# Substitutions in an antibody Fv against the KH-like domain of Der

The target was the C-terminal KH-like domain of the bacterial GTPase Der.

Target sequence (residues written without a prefix): MDTSPLNDLVERSVRKNPMARFQNRSMSISYATQTGIKPPTFIFFVPHAKGVHFSYERYLMNAIRSEFGFDKVPIKLIFRKKR

Starting Fv (heavy chain H: and light chain L:, each numbered sequentially): VH: QVQLKESGPGLVQPSQTLSLTCTVSGFSDTDDYVNWVRQATGRGLEWMGGVADNGRTDYNSALKSRLTITRDTSKSQVFLKMHSLQSEDTATYYCARLRPLPDSPRSVMDAWGQGTTVTVSS VL: DIQMTQSPASLSASLGETVTIECRASEDIYSALAWYQQKPGKSPQLLIYNAKTLETGVPSRFSGSGSGTQYSLKINSLQSEDVASYFCQHYYGLPYTFGGGTKLELK

In silico complex, binder last:
């Protein structure tokens, strides 16, 4: 899918529920993109991949399912350090 | 209803490895993260770590070097293994479910096991 | 790590009184705060989450308040079954941490 709707959703989701700090460092998502379709796979670029907790990953997964209609299909989220 | 029950040895010797089992029931497909929390006199409640149904783990950094949490979803069991026990590890050990809150990145420990007391002999 | 400071450590009150227990976080936790009740010899039980929302089955004499770094648990019309230790806990991020507890006793 196009990158703009995904990044709009991520921006709204983080504004609604800000990410917790990790080791006294701010956390944000600078960019997200879809990299696969079987299954749908999304990569998120963050300052610290280990700073994204299970509950935040689940929150983003549910937001993507709700917005783009991936209910009842496996989807995969990958968090990588910002380049 | 969601139920959790801890089991394991009540008495262990110093330097030994603790092995505990949490048996869970009543979980739905969306109830997929189990924590371990311990409670010792004078130290209060301490979150140790947890595991999701897909095997993802999170650990308290204070314990990470000697703690392993695993899950066997086919048997509805979660395991705790902690090496190099010392007297300070004497505590009651609980497992607890995280319930996700709707439309939120937050989860709460809404169901706790009865706890199992582990004494590390001195 | 976010530190949770709870006061008082112990408290004695009479039946029918109103008591308040305080909890302070070392940084903003955005109301990601739970209160637990632990009766003697039992495991903790969730009372309140999101600072103010009562868990199902919890009597309405319990209430929570606060935001930011400062939160309170209030028990109106204290009853004998309220004798317990009470703990606050944040779940804004990991690690989850608990307050030191408040032991509530009857006079």
């Amino acid at each position: 899918m196009d990158t703009s709707p995904l990044n709009d959703l991520v921006e709204r989701s983080v504004r609604k529920n800000p990410m917790a700090r990790f080791q006294n460092r701010s956390m944000s998502i600078s960019y997200a993109t879809q990299t696969g379709i079987k299954p749908p796979t999304f990569i998120f670029f963050v300052p610290h991949a280990k700073g994204v907790h299970f509950s935040y990953e689940r929150y983003l997964m549910n937001a993507i399912r709700s917005e783009f209609g991936f209910d009842k299909v496996p989807i995969k989220l990958i968090f990588r350090k910002k380049r | 209803q969601v139920q959790l029950k801890e089991s394991g040895p009540g008495l262990v010797q110093p330097s030994q490895t603790l092995s505990l089992t949490c048996t869970v029931s009543g979980f739905s497909d969306t109830d997929d993260y189990v924590n371990w929390v311990r409670q010792a006199t004078g130290r209060g409640l301490e979150w140790m770590g947890g595991v999701a149904d897909n095997g993802r783990t999170d650990y308290n950094s204070a314990l990470k070097s000697r703690l392993t949490i695993t899950r066997d979803t086919s048997k509805s069991q979660v395991f705790l293994k902690m090496h190099s026990l010392q007297s300070e590890d004497t505590a009651t050990y609980y497992c607890a479910r995280l319930r996700p809150l709707p439309d939120s990145p937050r989860s709460v420990m809404d169901a706790w096991g009865q706890g199992t007391t582990v004494t590390v002999s001195s | 790590d976010i530190q949770m400071t709870q006061s008082p450590a112990s408290l004695s009150a009479s039946l029918g009184e109103t008591v308040t227990i305080e909890c302070r976080a070392s940084e903003d936790i955005y109301s990601a705060l739970a209160w637990y009740q632990q009766k003697p010899g039992k495991s903790p039980q969730l009372l309140i989450y999101n600072a103010k929302t009562l868990e199902t089955g919890v009597p309405s004499r319990f209430s929570g308040s606060g935001s930011g770094t400062q939160y309170s648990l209030k028990i109106n019309s204290l009853q004998s079954e309220d004798v317990a230790s009470y703990f606050c806990q944040h779940y804004y991020g990991l690690p989850y941490t608990f307050g030191g507890g408040t032991k509530l006793e009857l006079k």

All structures and outcomes here were computed rather than measured, so real binding may differ.

## H:Leu101Pro, H:Arg106Lys, L:Tyr92Arg and L:Leu94Phe

This mutant ranked about level with its parent, the starting Fv, and was not kept. In CDR-L3, L:Arg92 retained the tyrosine's contacts with Met19 and Ala20 and added a hydrogen bond to the Pro18 backbone, while L:Phe94 lay against His53 as leucine had. The two CDR-H3 positions made at most glancing contact before or after.

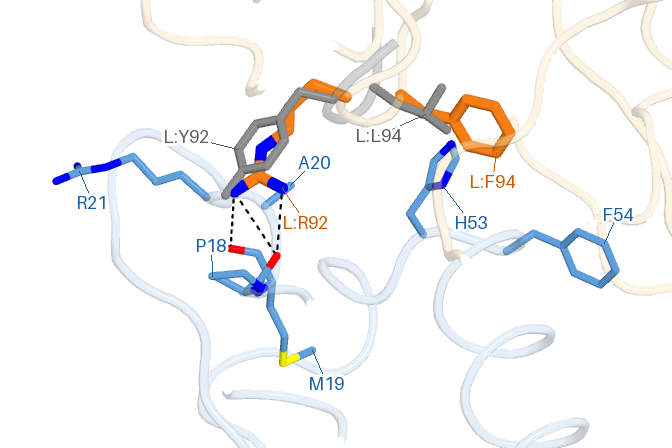
L:Tyr92Arg and L:Leu94Phe near Pro18 to Arg21, His53 and Phe54, with old side chains gray, new ones orange and target residues blue. Dashes in these pictures mark polar contacts in a single prediction; some don't hold up in repeat predictions, and the text doesn't count them.

## H:Tyr33Thr, H:Pro100Lys, H:Leu101Phe and H:Arg106Pro

Predicted binding was far weaker, and the parent stayed. H:Tyr33 in CDR-H1 had rested against Phe54, and H:Pro100 in CDR-H3 against Arg58, but the mutant could not be placed reliably. Removing one proline and adding another may have reshaped the loop, and lysine may have repelled Arg58, though no substitution was tested separately.

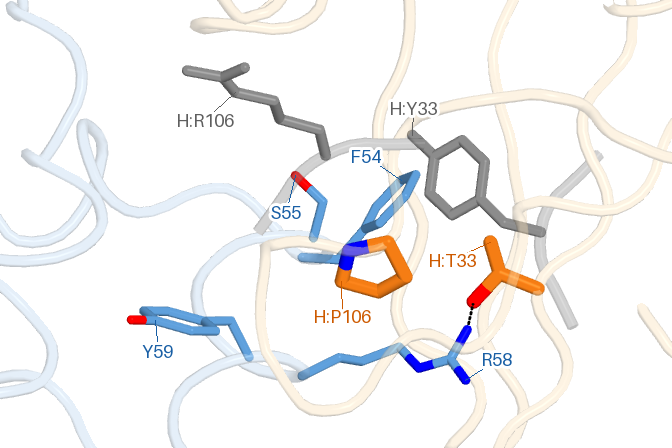
H:Arg106Pro and H:Tyr33Thr with target Phe54, Ser55, Arg58 and Tyr59.

## H:Arg56Lys

This CDR-H2 substitution was predicted to be neutral and was not adopted. Arginine had formed a salt bridge with Glu57, hydrogen-bonded to the Val52 backbone and contacted His53. Lysine only leaned on Phe54, suggesting that those interactions were replaceable.

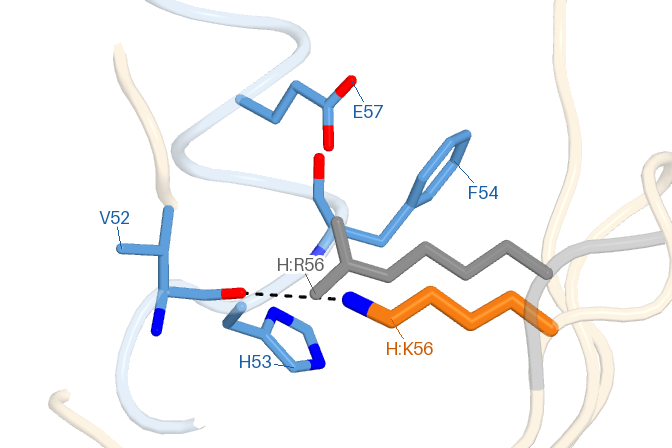
H:Arg56Lys beside target Val52, His53, Phe54 and Glu57.

## H:Pro105Ile and L:Leu94Met

The pair ranked worse and was dropped. H:Pro105 in CDR-H3 had nestled among Asn17, Tyr56 and Tyr59, its backbone hydrogen-bonded to Ser55, while L:Leu94 had met His53. The mutant's pose was too uncertain to interpret. Since other mutants tolerated changes at L:94, losing the compact, rigid proline was the likelier cause.

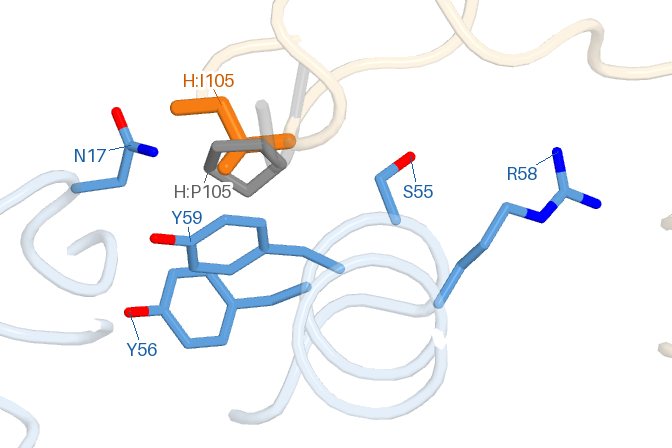
H:Pro105Ile among target Asn17, Ser55, Tyr56 and Tyr59.

## H:Tyr33Asn and L:Gly93Asp

Predicted binding was essentially unchanged, so the parent remained. H:Asn33 only grazed Phe54 and Arg58, giving up the ring's packing against Phe54. L:Asp93 brushed Ala20 and Arg21, where glycine had brushed Ala20 and His53. An aromatic residue at H:33 appeared dispensable in this combination.

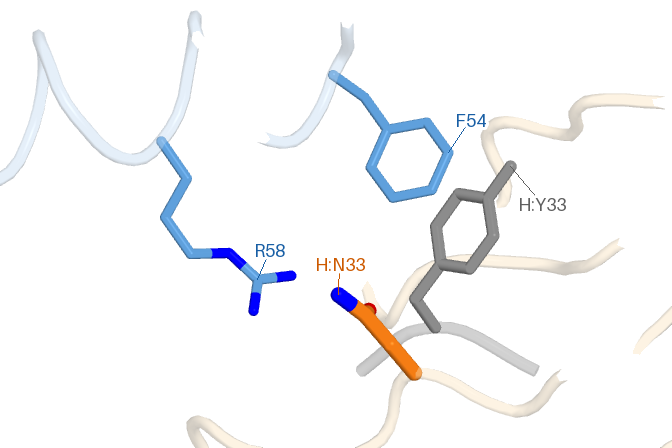
H:Tyr33Asn with target Phe54 and Arg58.

## H:Tyr33Phe and L:Leu94Pro

This mutant was predicted to bind better and became the parent. Both positions kept their partners, Phe54 for H:33 and His53 for L:94. Elsewhere, H:Asp58 gained packing and a hydrogen bond with His53, L:Tyr30 reached Pro18, and H:Arg56 lost its bond to Val52. Proline may have stiffened CDR-L3 and adjusted the fit, but neither substitution could be credited alone.

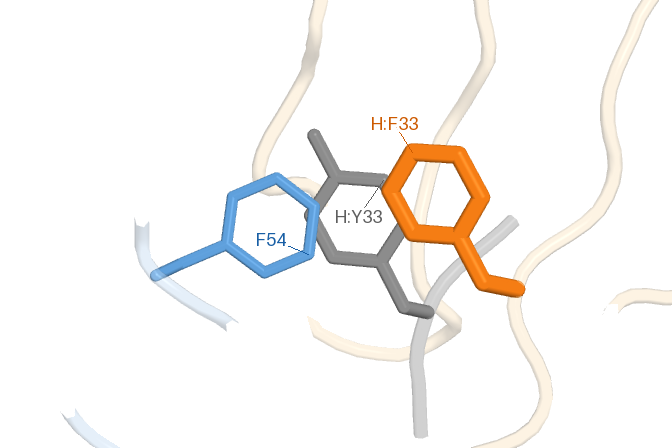
H:Tyr33Phe beside target Phe54.

## H:Thr57Gly, H:Ser107Asn, L:Tyr92Arg and L:Gly93Asn

Together these were predicted to be neutral, and none was kept. L:Arg92 again bonded to the Pro18 and Met19 backbones, L:Asn93 took over the packing against Ala20, and L:Glu27 gained a salt bridge with Arg21. Both heavy-chain positions stayed marginal. The added polar contacts may only have repaid the cost of displacing water.

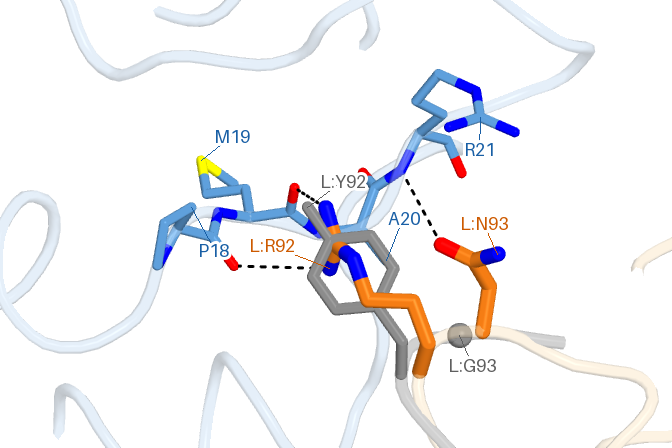
L:Tyr92Arg and L:Gly93Asn along target Pro18 to Arg21.

## H:Phe33Ile and L:Tyr30Ser

The mutant ranked about the same, leaving the parent in place. H:Ile33 contacted Arg58 as well as Phe54, while the small L:Ser30 in CDR-L1 lost Pro18. The Fv shifted, gaining heavy-chain hydrogen bonds to Arg58, Val52 and Phe54 but losing one to His53, along with L:Tyr92's hold on Met19 and Ala20. These changes apparently cancelled out.

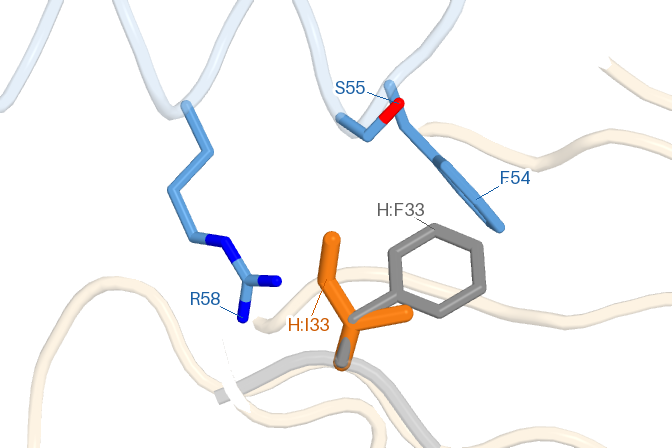
H:Phe33Ile near target Phe54, Ser55 and Arg58, with the old binder superimposed on the new pose.

## H:Arg106Leu

Leucine brought a predicted loss and was discarded. Arginine had only skimmed Asn17 and Pro18, and leucine made no consistent contact. So small a difference in contacts did not readily explain the result.

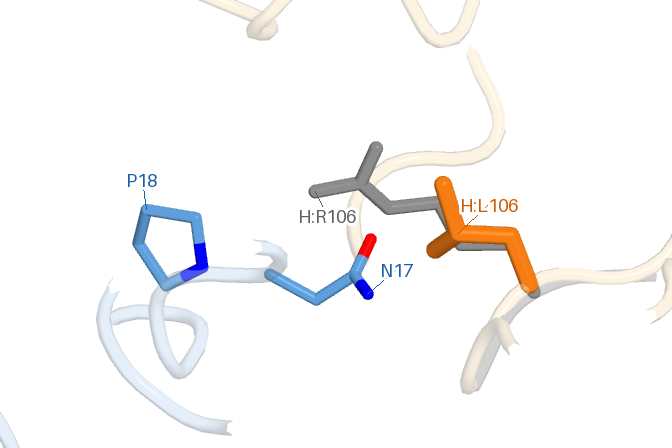
H:Arg106Leu near target Asn17 and Pro18.

## H:Arg56Tyr and H:Asp58His

This CDR-H2 pair was predicted to bind worse and was set aside. H:Tyr56 stayed against Phe54 and hydrogen-bonded to His53, but the Glu57 salt bridge was gone. H:His58 preserved the aspartate's hydrogen bond to His53 without its packing against His53 and Phe54. A new bond from H:Arg106 to Asn17 apparently did not compensate.

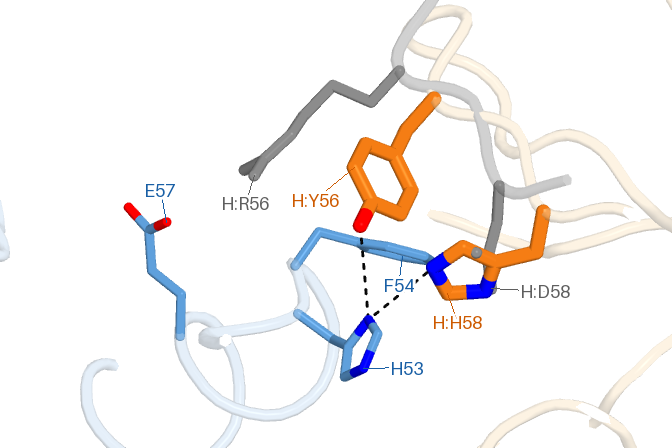
H:Arg56Tyr and H:Asp58His with target His53, Phe54 and Glu57.

## H:Arg56Tyr

Alone, this substitution was predicted to be neutral and was not retained. Tyrosine lay against His53 and Phe54, H:Asp58 lost its His53 packing, and H:Arg106 again bonded to Asn17. Losing the Glu57 salt bridge was once more tolerated, which pointed to H:Asp58His, at least alongside tyrosine, as the previous mutant's liability.

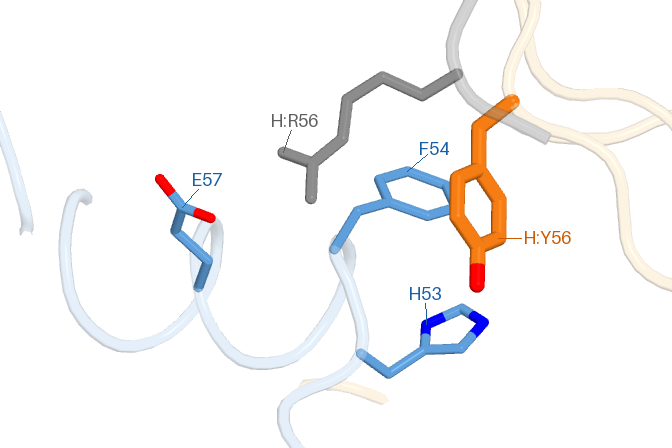
H:Arg56Tyr with target His53, Phe54 and Glu57.

## H:Asp103Thr

This CDR-H3 substitution was predicted to be deleterious, and aspartate stayed. A hydrogen bond from the H:103 backbone to Asn17 gave way to one with Lys16, and H:Asp58 lost its packing against His53. The original bond may have positioned the loop, or the negative charge may have suited this basic surface.

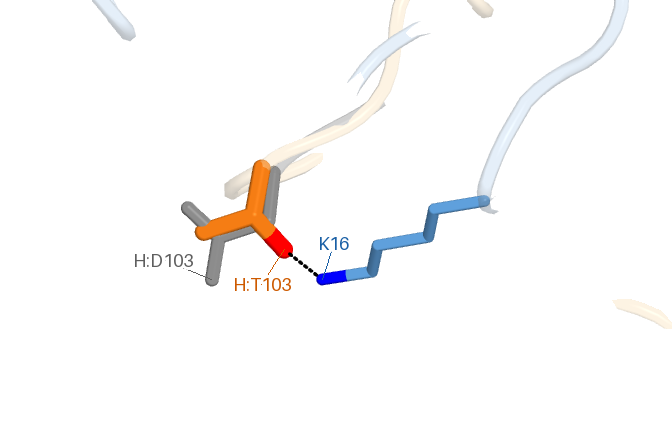
H:Asp103Thr beside target Lys16.

## L:Pro94Ser

Serine ranked about equal to proline, which was retained. The contact with His53 disappeared at no clear cost, suggesting that neither this packing nor proline's rigidity was essential to the earlier predicted gain.

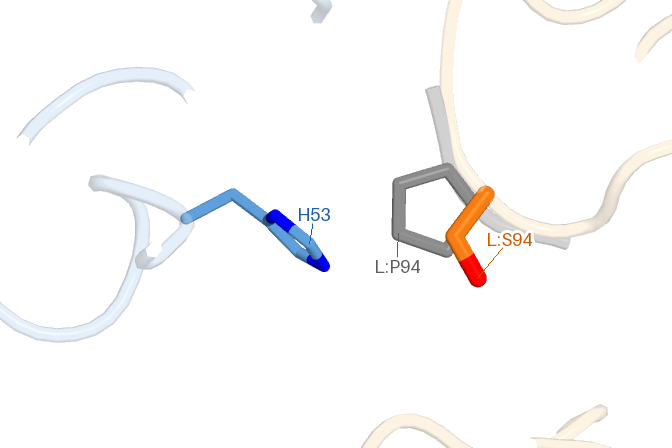
L:Pro94Ser beside target His53.

## H:Arg106Tyr

Predicted binding was stronger, and this mutant became the parent. Like arginine, tyrosine touched Asn17 and Pro18 only lightly, although L:Tyr92 gained packing against Met19. The contacts left the reason unclear. Given the leucine result, a long side chain with a polar tip may suit this target loop.

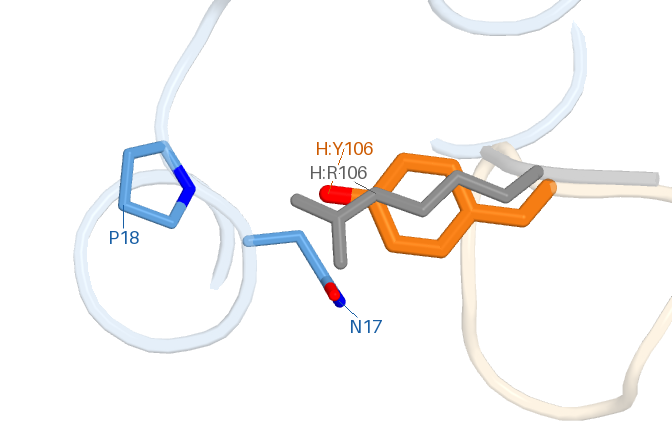
H:Arg106Tyr near target Asn17 and Pro18.

## H:Ser107Asp

Aspartate gave a predicted gain and was carried forward. Serine had made no stable contact, whereas H:Asp107 formed a salt bridge with Arg58 on the target helix. H:Pro100 also settled against Arg58, and H:Tyr106 pressed against Asn17 and bonded to the Pro18 backbone. The charge pair plausibly anchored CDR-H3, outweighing the loss of H:Asp58's packing with His53 and of a bond from L:Tyr92 to Pro18.

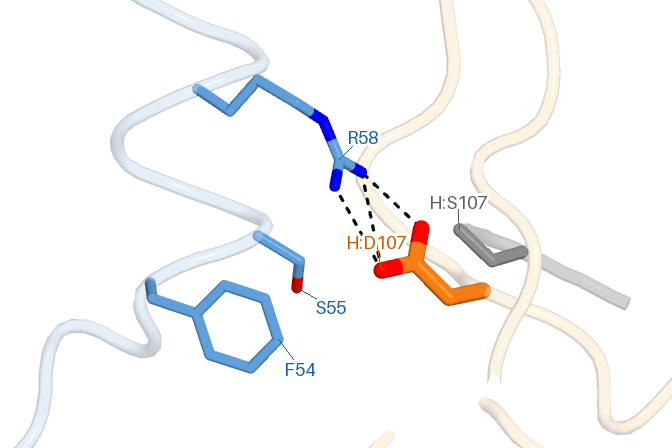
H:Ser107Asp with target Phe54, Ser55 and Arg58.

## H:Phe33Tyr, H:Ala52Ile, L:Ala32Val and L:Tyr92Phe

The combination ranked better and was adopted. The restored H:Tyr33 kept Phe54 and added packing and a hydrogen bond with His53. In CDR-H2, H:Ile52 packed against Phe54, which alanine had scarcely reached. L:Phe92 still covered Pro18, Met19 and Ala20 but lost the hydrogen bond to Met19, and L:32 made no lasting contact either way. Fuller burial of His53 and Phe54 was a plausible explanation, though individual contributions were unresolved.

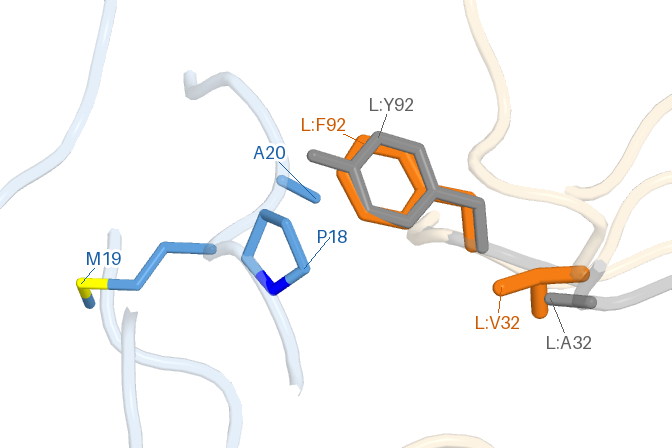
L:Tyr92Phe and L:Ala32Val with target Pro18, Met19 and Ala20.

## The final design and what the predictions favored

That mutant was the best overall and was predicted to bind far better than the starting Fv, with a confidently modelled interface. It carried H:Ala52Ile, H:Arg106Tyr, H:Ser107Asp, L:Ala32Val, L:Tyr92Phe and L:Leu94Pro.

Final Fv: VH: QVQLKESGPGLVQPSQTLSLTCTVSGFSDTDDYVNWVRQATGRGLEWMGGVIDNGRTDYNSALKSRLTITRDTSKSQVFLKMHSLQSEDTATYYCARLRPLPDSPYDVMDAWGQGTTVTVSS VL: DIQMTQSPASLSASLGETVTIECRASEDIYSVLAWYQQKPGKSPQLLIYNAKTLETGVPSRFSGSGSGTQYSLKINSLQSEDVASYFCQHYFGPPYTFGGGTKLELK

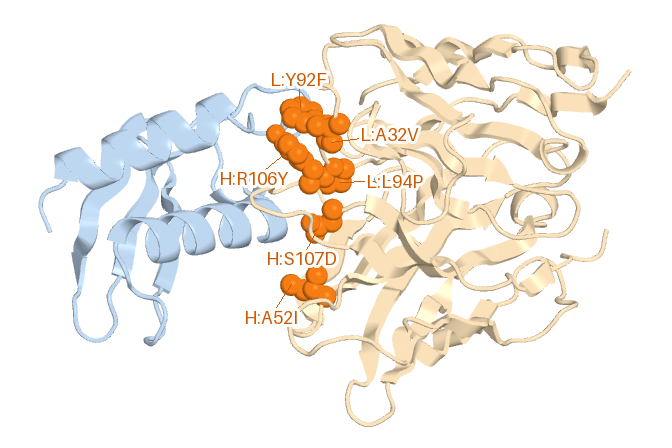
The final complex, with the target pale blue, the binder pale orange and side chains that differ from the start as orange spheres.

The predictions favored a CDR-H3 spanning the target's helix and its Asn17 loop: proline at H:105 against Tyr56 and Tyr59, tyrosine at H:106 beside Asn17 and Pro18, and aspartates at H:103 and H:107, the latter paired with Arg58. Single substitutions supported the choices at H:103, H:106 and H:107.

On evidence from combined substitutions, they also favored bulky hydrophobic surface from H:Tyr33 and H:Ile52 around Phe54, with H:Asp58 bonding to His53. An aromatic ring at L:92 fitted over Pro18 to Ala20, although mutants with arginine there were neutral. H:56 and L:94 tolerated varied side chains.

The changes to avoid were leucine at H:106, threonine at H:103 and, less certainly, histidine at H:58 or replacement of the CDR-H3 prolines. Extra hydrogen bonds did not reliably strengthen predicted binding.